Student: The target is a recombinase from Kordia, possibly just one domain of it: MITKKQHEKLKSILGYHYANDVLKILKTRGITNRKGTAYGKSMIRNVYNGLNENKKIEAAIFDLCAQKLKEKEEETNRRNKMLGIESNTDTLNQNN

The starting nanobody is: QVQLQESGGGLVQAGGSLRLSCAASGRISNFGEMGWYRQAPGKEREFVATISLFFPDNYADSVKGRFTISRDNAKNTVYLQMNSLKPEDTAVYYCAAAWAFGPGGGSIPPGKYDYWGQGTQVTVSS

Folding the sequences together gives this model.
């Protein structure tokens, strides 16, 4: 079950508009409820808020979080390169 | 592309301590998991420790109670504090990072890490 502390970090990264993206991940993985149909958005929100436990939905939420963090890093690097701003990559590549 | 650079290796007497550092070019707060692996001559690379954004730190049984993984987001660096070193701890130590998360009680398989450092030698003499 997603803990209160985990949820606070997830909310800072995913915000409020995560349910459709989570459902896309579940569909791609062929994950359904026990009736063989797609989960509803209310189930996704309940798991995200730590009100219900579902390991497959939780895994999709954390994988979406990882995807968003990767995209954030890539966009920052692209924007900095476009604007001529030195990045952490440039600093590290200047080895002793 | 993210690059990882280890430092802090060297020669130390048994019972001694070392602290390894892993500097990253990308923000370490954006990686799901970071970890340390080691490889002794003639052996496969083995898990040492992981630190996660969401899950508890995890350690190989052989290092529990002696090694501590930590991170400093301001310095963009992950550390491995190695205490009570033994000759069997002698190896090249590698830093690794992944966007994805591993299970809470286990390490990510080596093929799932997105980035690896070049390694730093730790030698523990008797």
């Amino acid at each position: 079950m997603i803990t209160k502390k985990q949820h606070e970090k997830l909310k800072s990264i995913l915000g409020y508009h995560y349910a459709n993206d989570v459902l896309k991940i579940l569909k791609t993985r062929g994950i359904t409820n026990r009736k063989g149909t797609a989960y509803g958005k209310s189930m996704i929100r309940n798991v995200y808020n730590g009100l219900n436990e579902n390991k497959k939905i939780e895994a999709a939420i954390f994988d979406l979080c990882a995807q968003k963090l990767k995209e954030k890093e890539e966009e920052t690097n692209r924007r900095n390169k476009m604007l001529g701003i030195e990045s952490n990559t440039d600093t590290l590549n200047q080895n002793n | 592309q993210v690059q990882l650079q280890e430092s802090g290796g060297g020669l130390v007497q048994a019972g001694g301590s070392l602290r390894l550092s892993c500097a990253a070019s990308g923000r370490i707060s954006n990686f799901g998991e970071m970890g340390w692996y080691r490889q002794a001559p003639g052996k496969e690379r083995e898990f040492v420790a992981t630190i996660s954004l969401f899950f508890p730190d995890n350690y190989a049984d052989s290092v529990k109670g002696r090694f501590t993984i930590s991170r400093d987001n301001a310095k963009n660096t992950v550390y491995l504090q190695m205490n009570s070193l033994k000759p069997e701890d002698t190896a090249v130590y590698y830093c690794a990072a992944a966007w994805a998360f591993g299970p809470g009680g286990g390490s990510i398989p080596p093929g799932k890490y997105d980035y690896w450092g070049q390694g730093t030698q730790v030698t523990v003499s008797s």

Tutor: All structures and effects here are computed rather than measured, so real binding may differ.

Student: Numbering each chain sequentially, what comes of changing the binder's phenylalanine 54 to leucine and alanine 100 to glycine?

Tutor: Phe54, in CDR2, lies against target Gln6, Lys9, Leu10, Phe62 and Cys65, with a backbone hydrogen bond to Gln6. Ala100, in CDR3, grazes target Ala66. The mutant ranks higher and becomes the current lead. Leu54 keeps every partner except Cys65, which binder Phe101 now reaches, and binder Leu53 replaces Asn30 against target Leu69. Smaller residues may let their neighbors settle in, though this pair cannot separate the two effects.

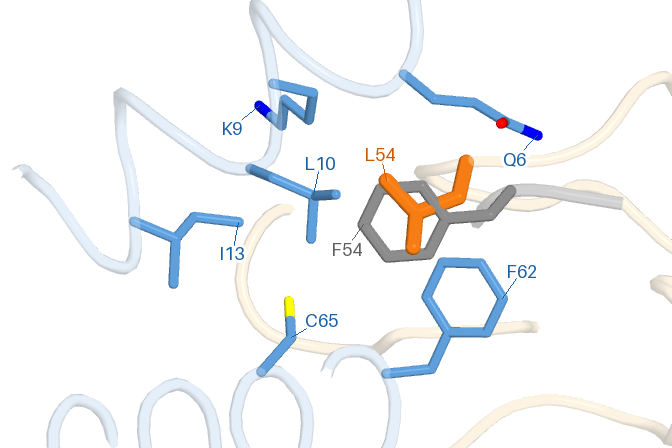
Phenylalanine 54 to leucine, old side chain gray and new orange, with target residues including Gln6, Phe62 and Cys65 in blue. Only one of the repeated predictions is pictured each time, with dashes for its possible hydrogen bonds; the description keeps to bonds found in a majority of the models.

Student: What about glycine 100 to leucine?

Tutor: Gly100 only brushes target Ala66. The substitution is expected to hurt greatly, and no reliable binding arrangement emerges. A branched side chain may fit poorly beside that helix.

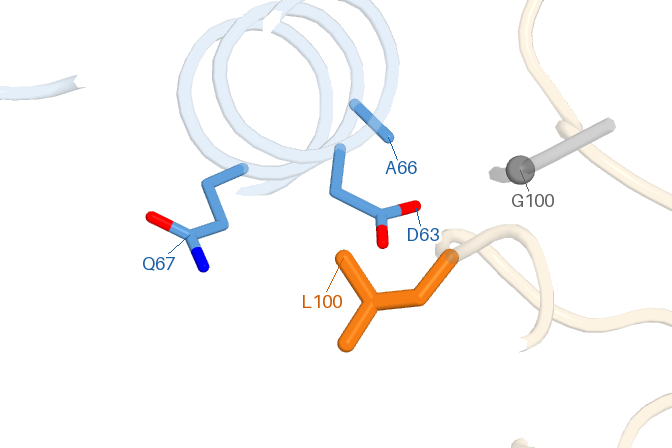
Glycine 100 to leucine, near target Asp63, Ala66 and Gln67.

Student: And leucine 53 to tryptophan with tryptophan 99 to isoleucine?

Tutor: Leu53, in CDR2, touches target Lys9 and Leu69, while Trp99, in CDR3, covers target Leu69, Lys70 and Glu73. This mutant ranks far lower and cannot be placed with confidence. Crowding at 53 or losing the ring at 99 could be responsible.

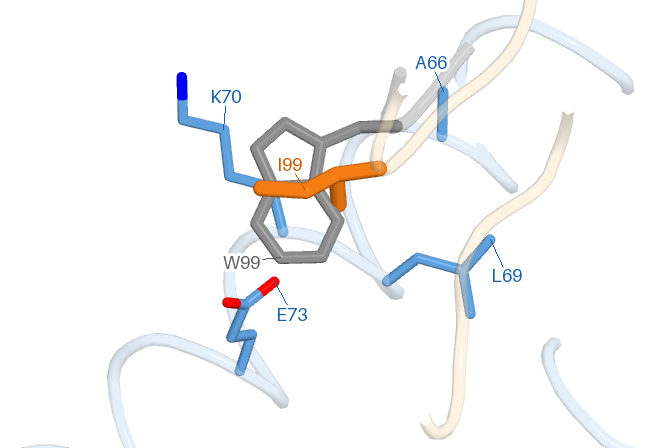
Tryptophan 99 to isoleucine, beside target Leu69, Lys70 and Glu73.

Student: How does glycine 32 to arginine fare?

Tutor: Gly32, in CDR1, just reaches target Leu69. Arginine is strongly disfavored by the calculation, leaving the complex uncertain. A long, charged side chain probably sits badly beside that nonpolar residue.

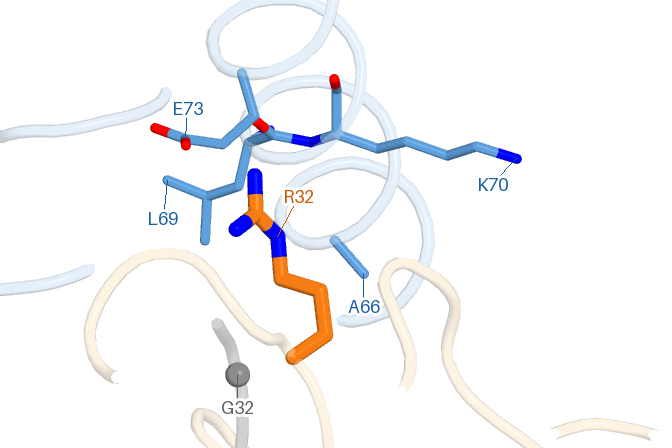
Glycine 32 to arginine, near target Ala66, Leu69 and Lys70.

Student: What of tryptophan 99 to lysine with glycine 100 to isoleucine?

Tutor: Trp99 spans target Leu69, Lys70 and Glu73, and Gly100 skims Ala66. The pair ranks far worse, with no dependable placement. The new lysine might be repelled by target Lys70, and isoleucine might distort the loop.

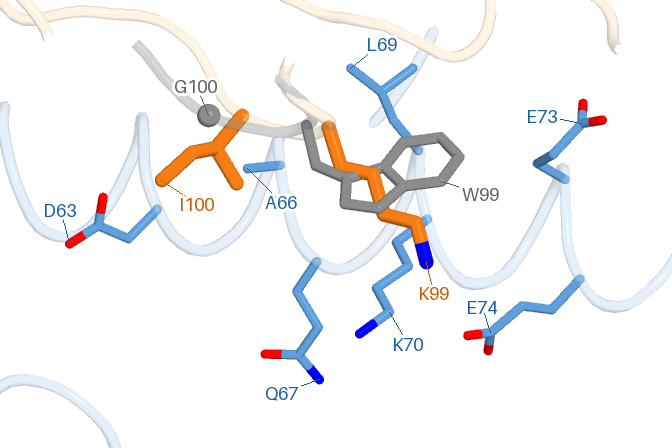
Tryptophan 99 to lysine and glycine 100 to isoleucine, overlaid on the earlier pose near target Ala66 and Lys70.

Student: And glutamate 33 to threonine with tryptophan 99 to tyrosine?

Tutor: Glu33, in CDR1, has no consistent target contact, and Trp99 rests on the same helical stretch. The pair is computed to be favorable, and both substitutions join the current lead. Tyr99 meets target Ala66, Leu69 and Lys70, Thr33 finds no steady partner, and the binder's framework Ser25 loses target Thr89. The smaller ring may suit the helix better, although Thr33 could contribute indirectly.

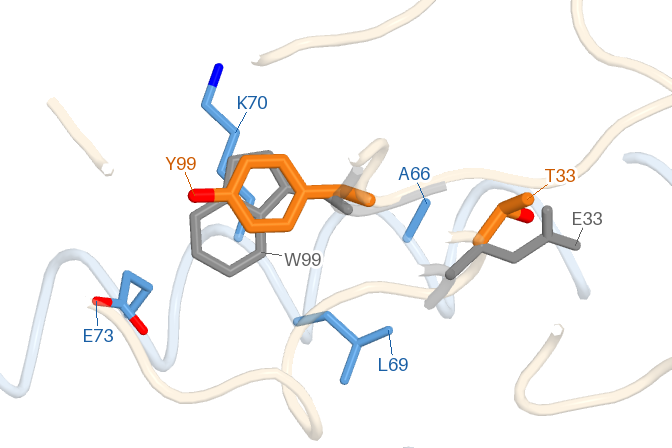
Tryptophan 99 to tyrosine and glutamate 33 to threonine, with target Ala66, Leu69 and Lys70.

Student: What does leucine 54 to phenylalanine do?

Tutor: Leu54 nestles among target Gln6, Lys9, Leu10 and Phe62. The mutant ranks lower, so leucine stays. The ring regains target Cys65, but the binder shifts, separating its Leu53 from target Leu69 and its Phe101 from Cys65. The larger residue seems to gain contact at its neighbors' expense.

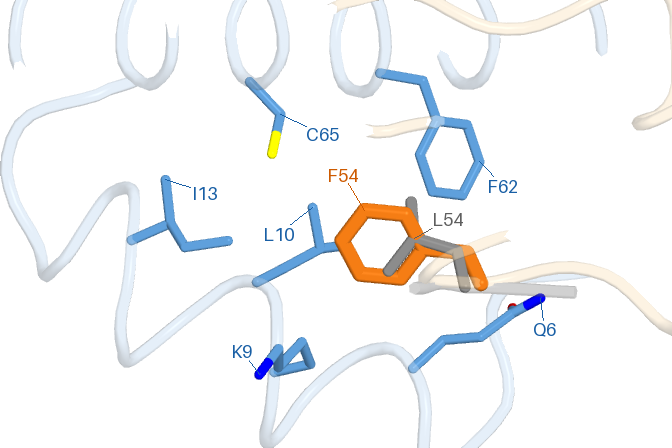
Leucine 54 to phenylalanine, among target Gln6, Leu10, Phe62 and Cys65.

Student: How about phenylalanine 55 to leucine with phenylalanine 101 to tyrosine?

Tutor: Phe55 in CDR2 and Phe101 in CDR3 both press against target Phe62, and Phe101 also meets Cys65. The pair is expected to hurt badly, and its docking is unresolved. Removing one ring or adding a hydroxyl to the other could disrupt this nonpolar cluster.

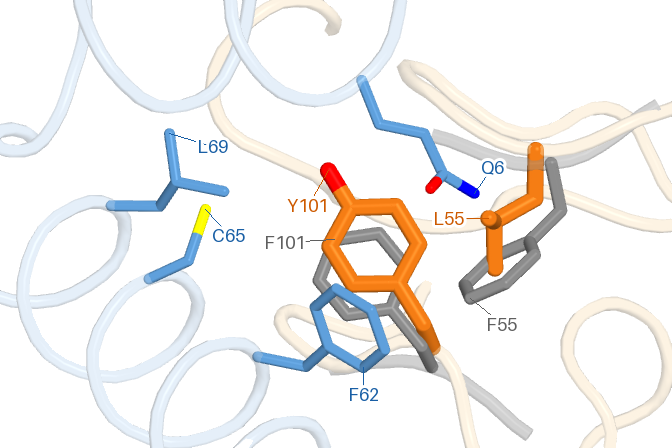
Phenylalanine 55 to leucine and phenylalanine 101 to tyrosine, overlaid on the earlier pose near target Phe62 and Cys65.

Student: And leucine 54 to histidine?

Tutor: Leu54 touches the target's nonpolar Leu10 and Phe62, along with Gln6 and Lys9. Histidine ranks far worse and yields no trustworthy complex. Its polar ring would probably have to shed water here with little in return.

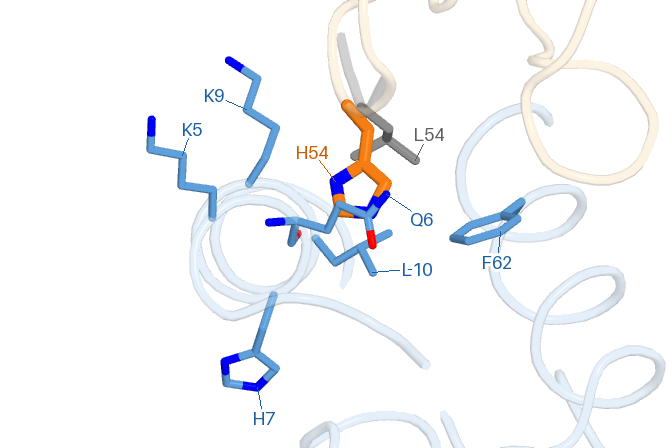
Leucine 54 to histidine, overlaid on the earlier pose near target Gln6, Leu10 and Phe62.

Student: What happens with tyrosine 99 to glutamine?

Tutor: Tyr99 lies along target Ala66, Leu69 and Lys70. The substitution is computed to be very unfavorable. Glutamine touches the same residues, so the contacts alone do not explain it, though a flexible amide may cover them less well than a flat ring.

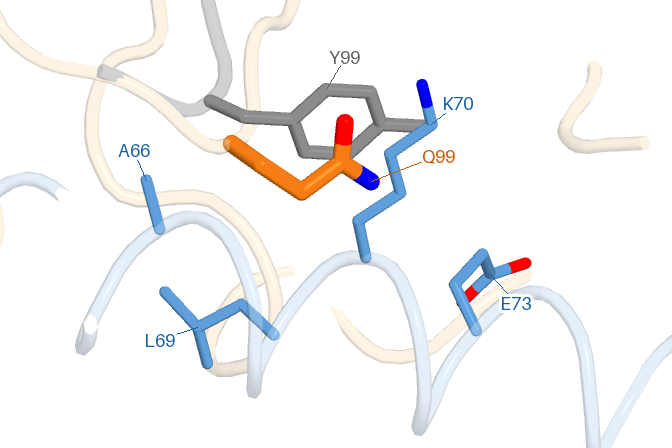
Tyrosine 99 to glutamine, against target Ala66, Leu69 and Lys70.

Student: And asparagine 30 to glutamine?

Tutor: Asn30, in CDR1, hydrogen bonds to target Glu73. This mutant ranks much lower. Gln30 still touches Glu73 but loses the bond, while binder Leu53 and Phe101 lose target Leu69 and Cys65, respectively. One extra carbon apparently misplaces the amide and unsettles the other loops.

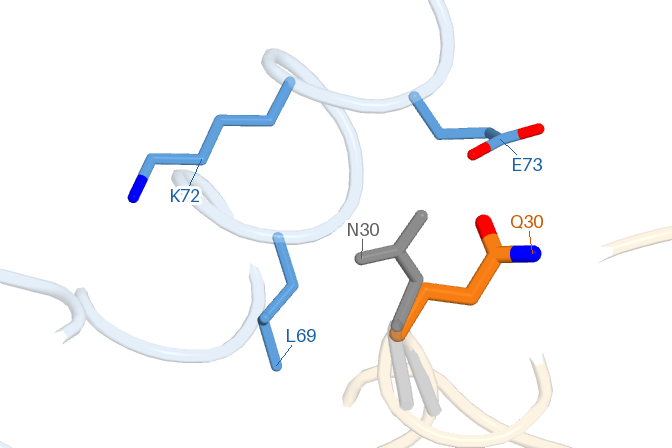
Asparagine 30 to glutamine, near target Leu69, Lys72 and Glu73.

Student: What about glycine 32 to histidine with leucine 54 to threonine?

Tutor: Gly32 grazes target Leu69, and Leu54 bridges target Gln6, Lys9, Leu10 and Phe62. The calculation strongly disfavors the pair and finds no convincing arrangement. Added bulk at 32, reduced nonpolar surface at 54, or both may be the cause.

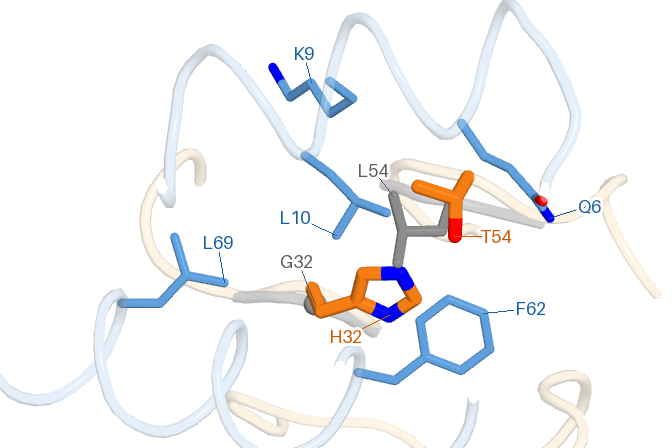
Glycine 32 to histidine and leucine 54 to threonine, overlaid on the earlier pose near target Leu10, Phe62 and Leu69.

Student: And serine 29 to histidine with tyrosine 99 to proline?

Tutor: Ser29, in CDR1, lightly touches target Leu69, which Tyr99 covers along with Ala66 and Lys70. The mutant ranks far worse. His29 remains peripheral, Pro99 and Leu53 lose target Leu69, and Leu54 loses target Lys9. Binder Gln3 gains a hydrogen bond to target Asn93, and binder Asp114 a salt bridge to target Lys70, but these seemingly cannot replace the lost packing.

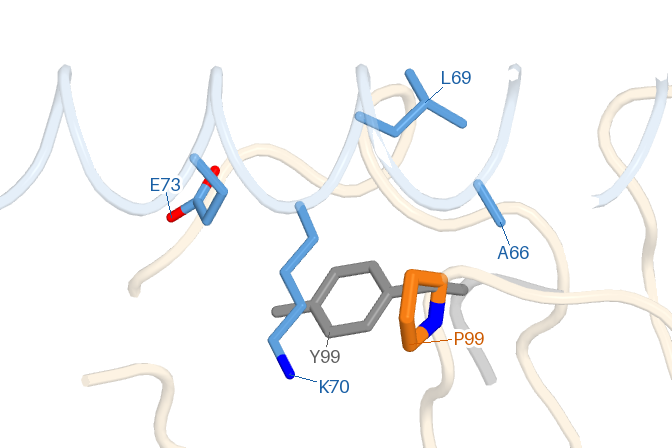
Tyrosine 99 to proline, beside target Ala66, Leu69 and Lys70.

Student: How does leucine 53 to isoleucine fare?

Tutor: Leu53 rests against target Lys9 and Leu69. Isoleucine is expected to help and enters the current lead. It keeps only Lys9, so the contacts do not account for the gain. Branching nearer the backbone might suit the loop's shape.

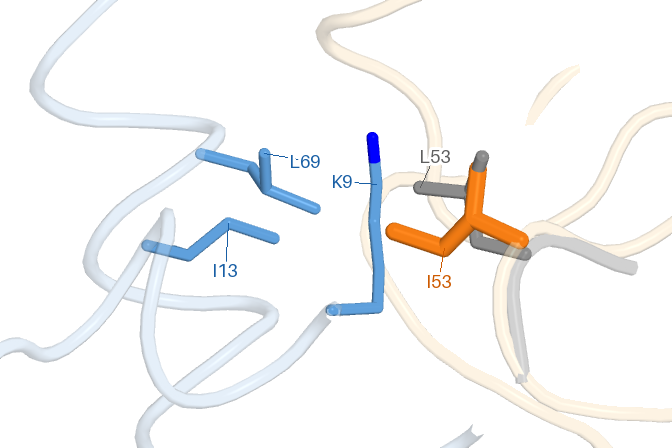
Leucine 53 to isoleucine, near target Lys9, Ile13 and Leu69.

Student: What of phenylalanine 31 to aspartate with glycine 100 to tyrosine?

Tutor: Phe31, in CDR1, skims target Leu69, as Gly100 does Ala66. The mutant ranks about the same, so the current lead stands. The binder shifts, with Asp31 settling on target Leu69 and Tyr100 brushing target Asp63 and Ala66. Target Glu73 trades its hydrogen bond with binder Asn30 for ones with Tyr99 and, through the backbone, Arg27. Binder Phe101 gains target Ala66, while Leu54 stops packing against target Gln6. These changes may cancel out, and they suggest that bulk at 100 can sometimes be accommodated.

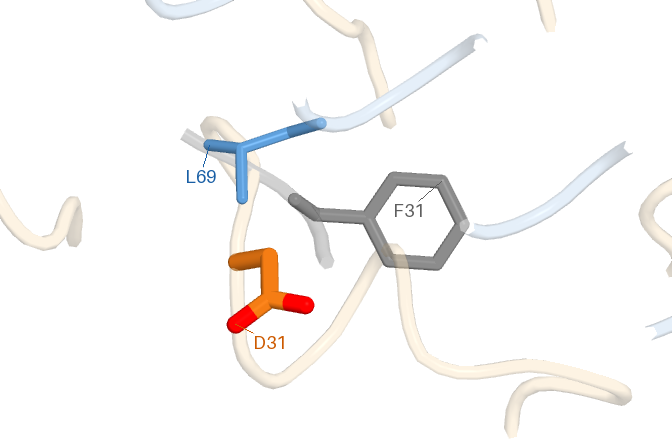
Phenylalanine 31 to aspartate, beside target Leu69.

Student: And leucine 54 to threonine with phenylalanine 55 to histidine?

Tutor: Both original residues touch target Phe62, and Leu54 also meets Gln6, Lys9 and Leu10. The pair is computed to be highly unfavorable. His55 retains Phe62, but Thr54 loses target Leu10 and Gln6, including the backbone hydrogen bond. Two more polar residues probably match this oily patch poorly.

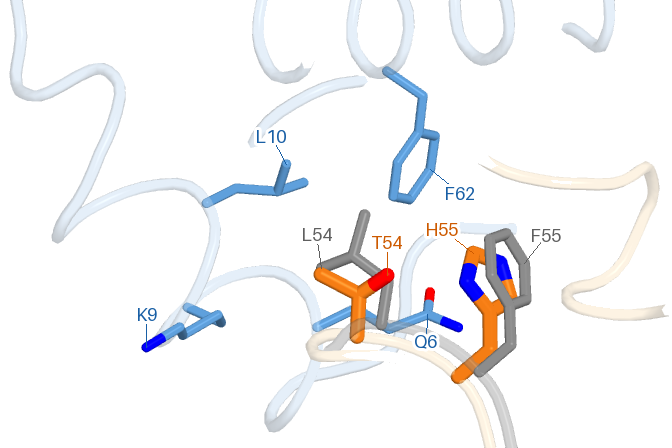
Leucine 54 to threonine and phenylalanine 55 to histidine, with target Gln6, Lys9, Leu10 and Phe62.

Student: What does tyrosine 99 to lysine do?

Tutor: In the current lead, Tyr99 covers target Ala66, Leu69, Lys70 and Glu73. Lysine ranks far lower, with no reliable placement. The likely reasons are the missing ring and a positive charge near target Lys70.

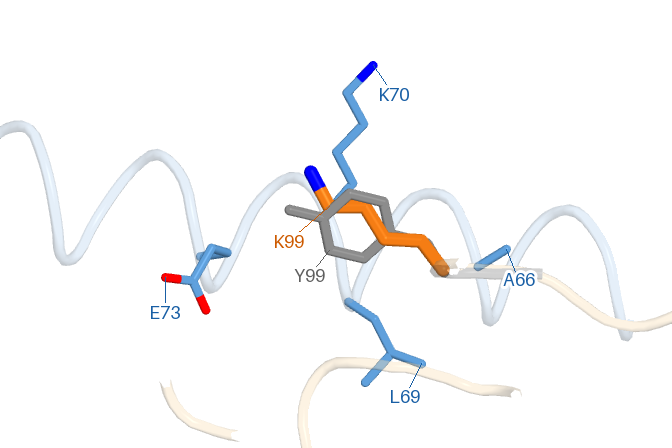
Tyrosine 99 to lysine, overlaid on the earlier pose near target Leu69, Lys70 and Glu73.

Student: Which design ranks best overall?

Tutor: The one combining glutamate 33 to threonine, leucine 53 to isoleucine, phenylalanine 54 to leucine, tryptophan 99 to tyrosine and alanine 100 to glycine. It ranks far above the start and has a confidently predicted interface: QVQLQESGGGLVQAGGSLRLSCAASGRISNFGTMGWYRQAPGKEREFVATISILFPDNYADSVKGRFTISRDNAKNTVYLQMNSLKPEDTAVYYCAAAYGFGPGGGSIPPGKYDYWGQGTQVTVSS

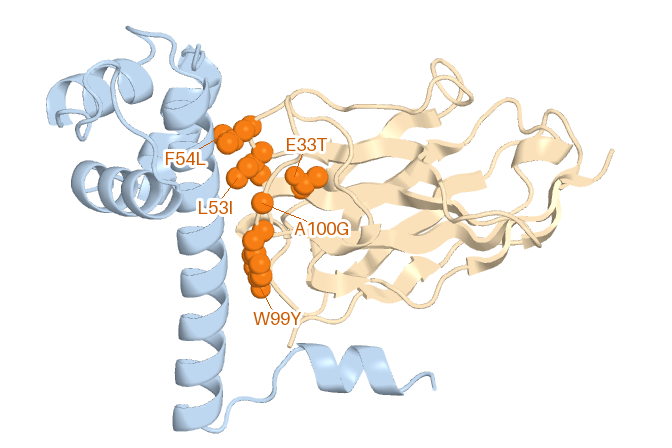
The whole final complex, target pale blue and binder pale orange, with side chains that differ from the start as orange spheres.

Student: So what does this target want from a binder?

Tutor: The predictions favor closely fitted, largely nonpolar contact with its helices. Binder position 54 prefers leucine against target Gln6, Lys9, Leu10 and Phe62, with isoleucine beside it at 53. Phenylalanines at 55 and 101 flank target Phe62, though they are only varied alongside other substitutions. Position 99 does best with an aromatic ring, tyrosine in the best design, across target Ala66, Leu69, Lys70 and Glu73. Asparagine at 30 supplies a hydrogen bond to that glutamate.

The predictions disfavor polar residues at 54, nonaromatic ones at 99 and a longer amide at 30. They also favor keeping glycine at 32 and 100: every mutant with a large residue at 32, or with leucine or isoleucine at 100, ranks far lower, although tyrosine at 100 is tolerated together with aspartate at 31.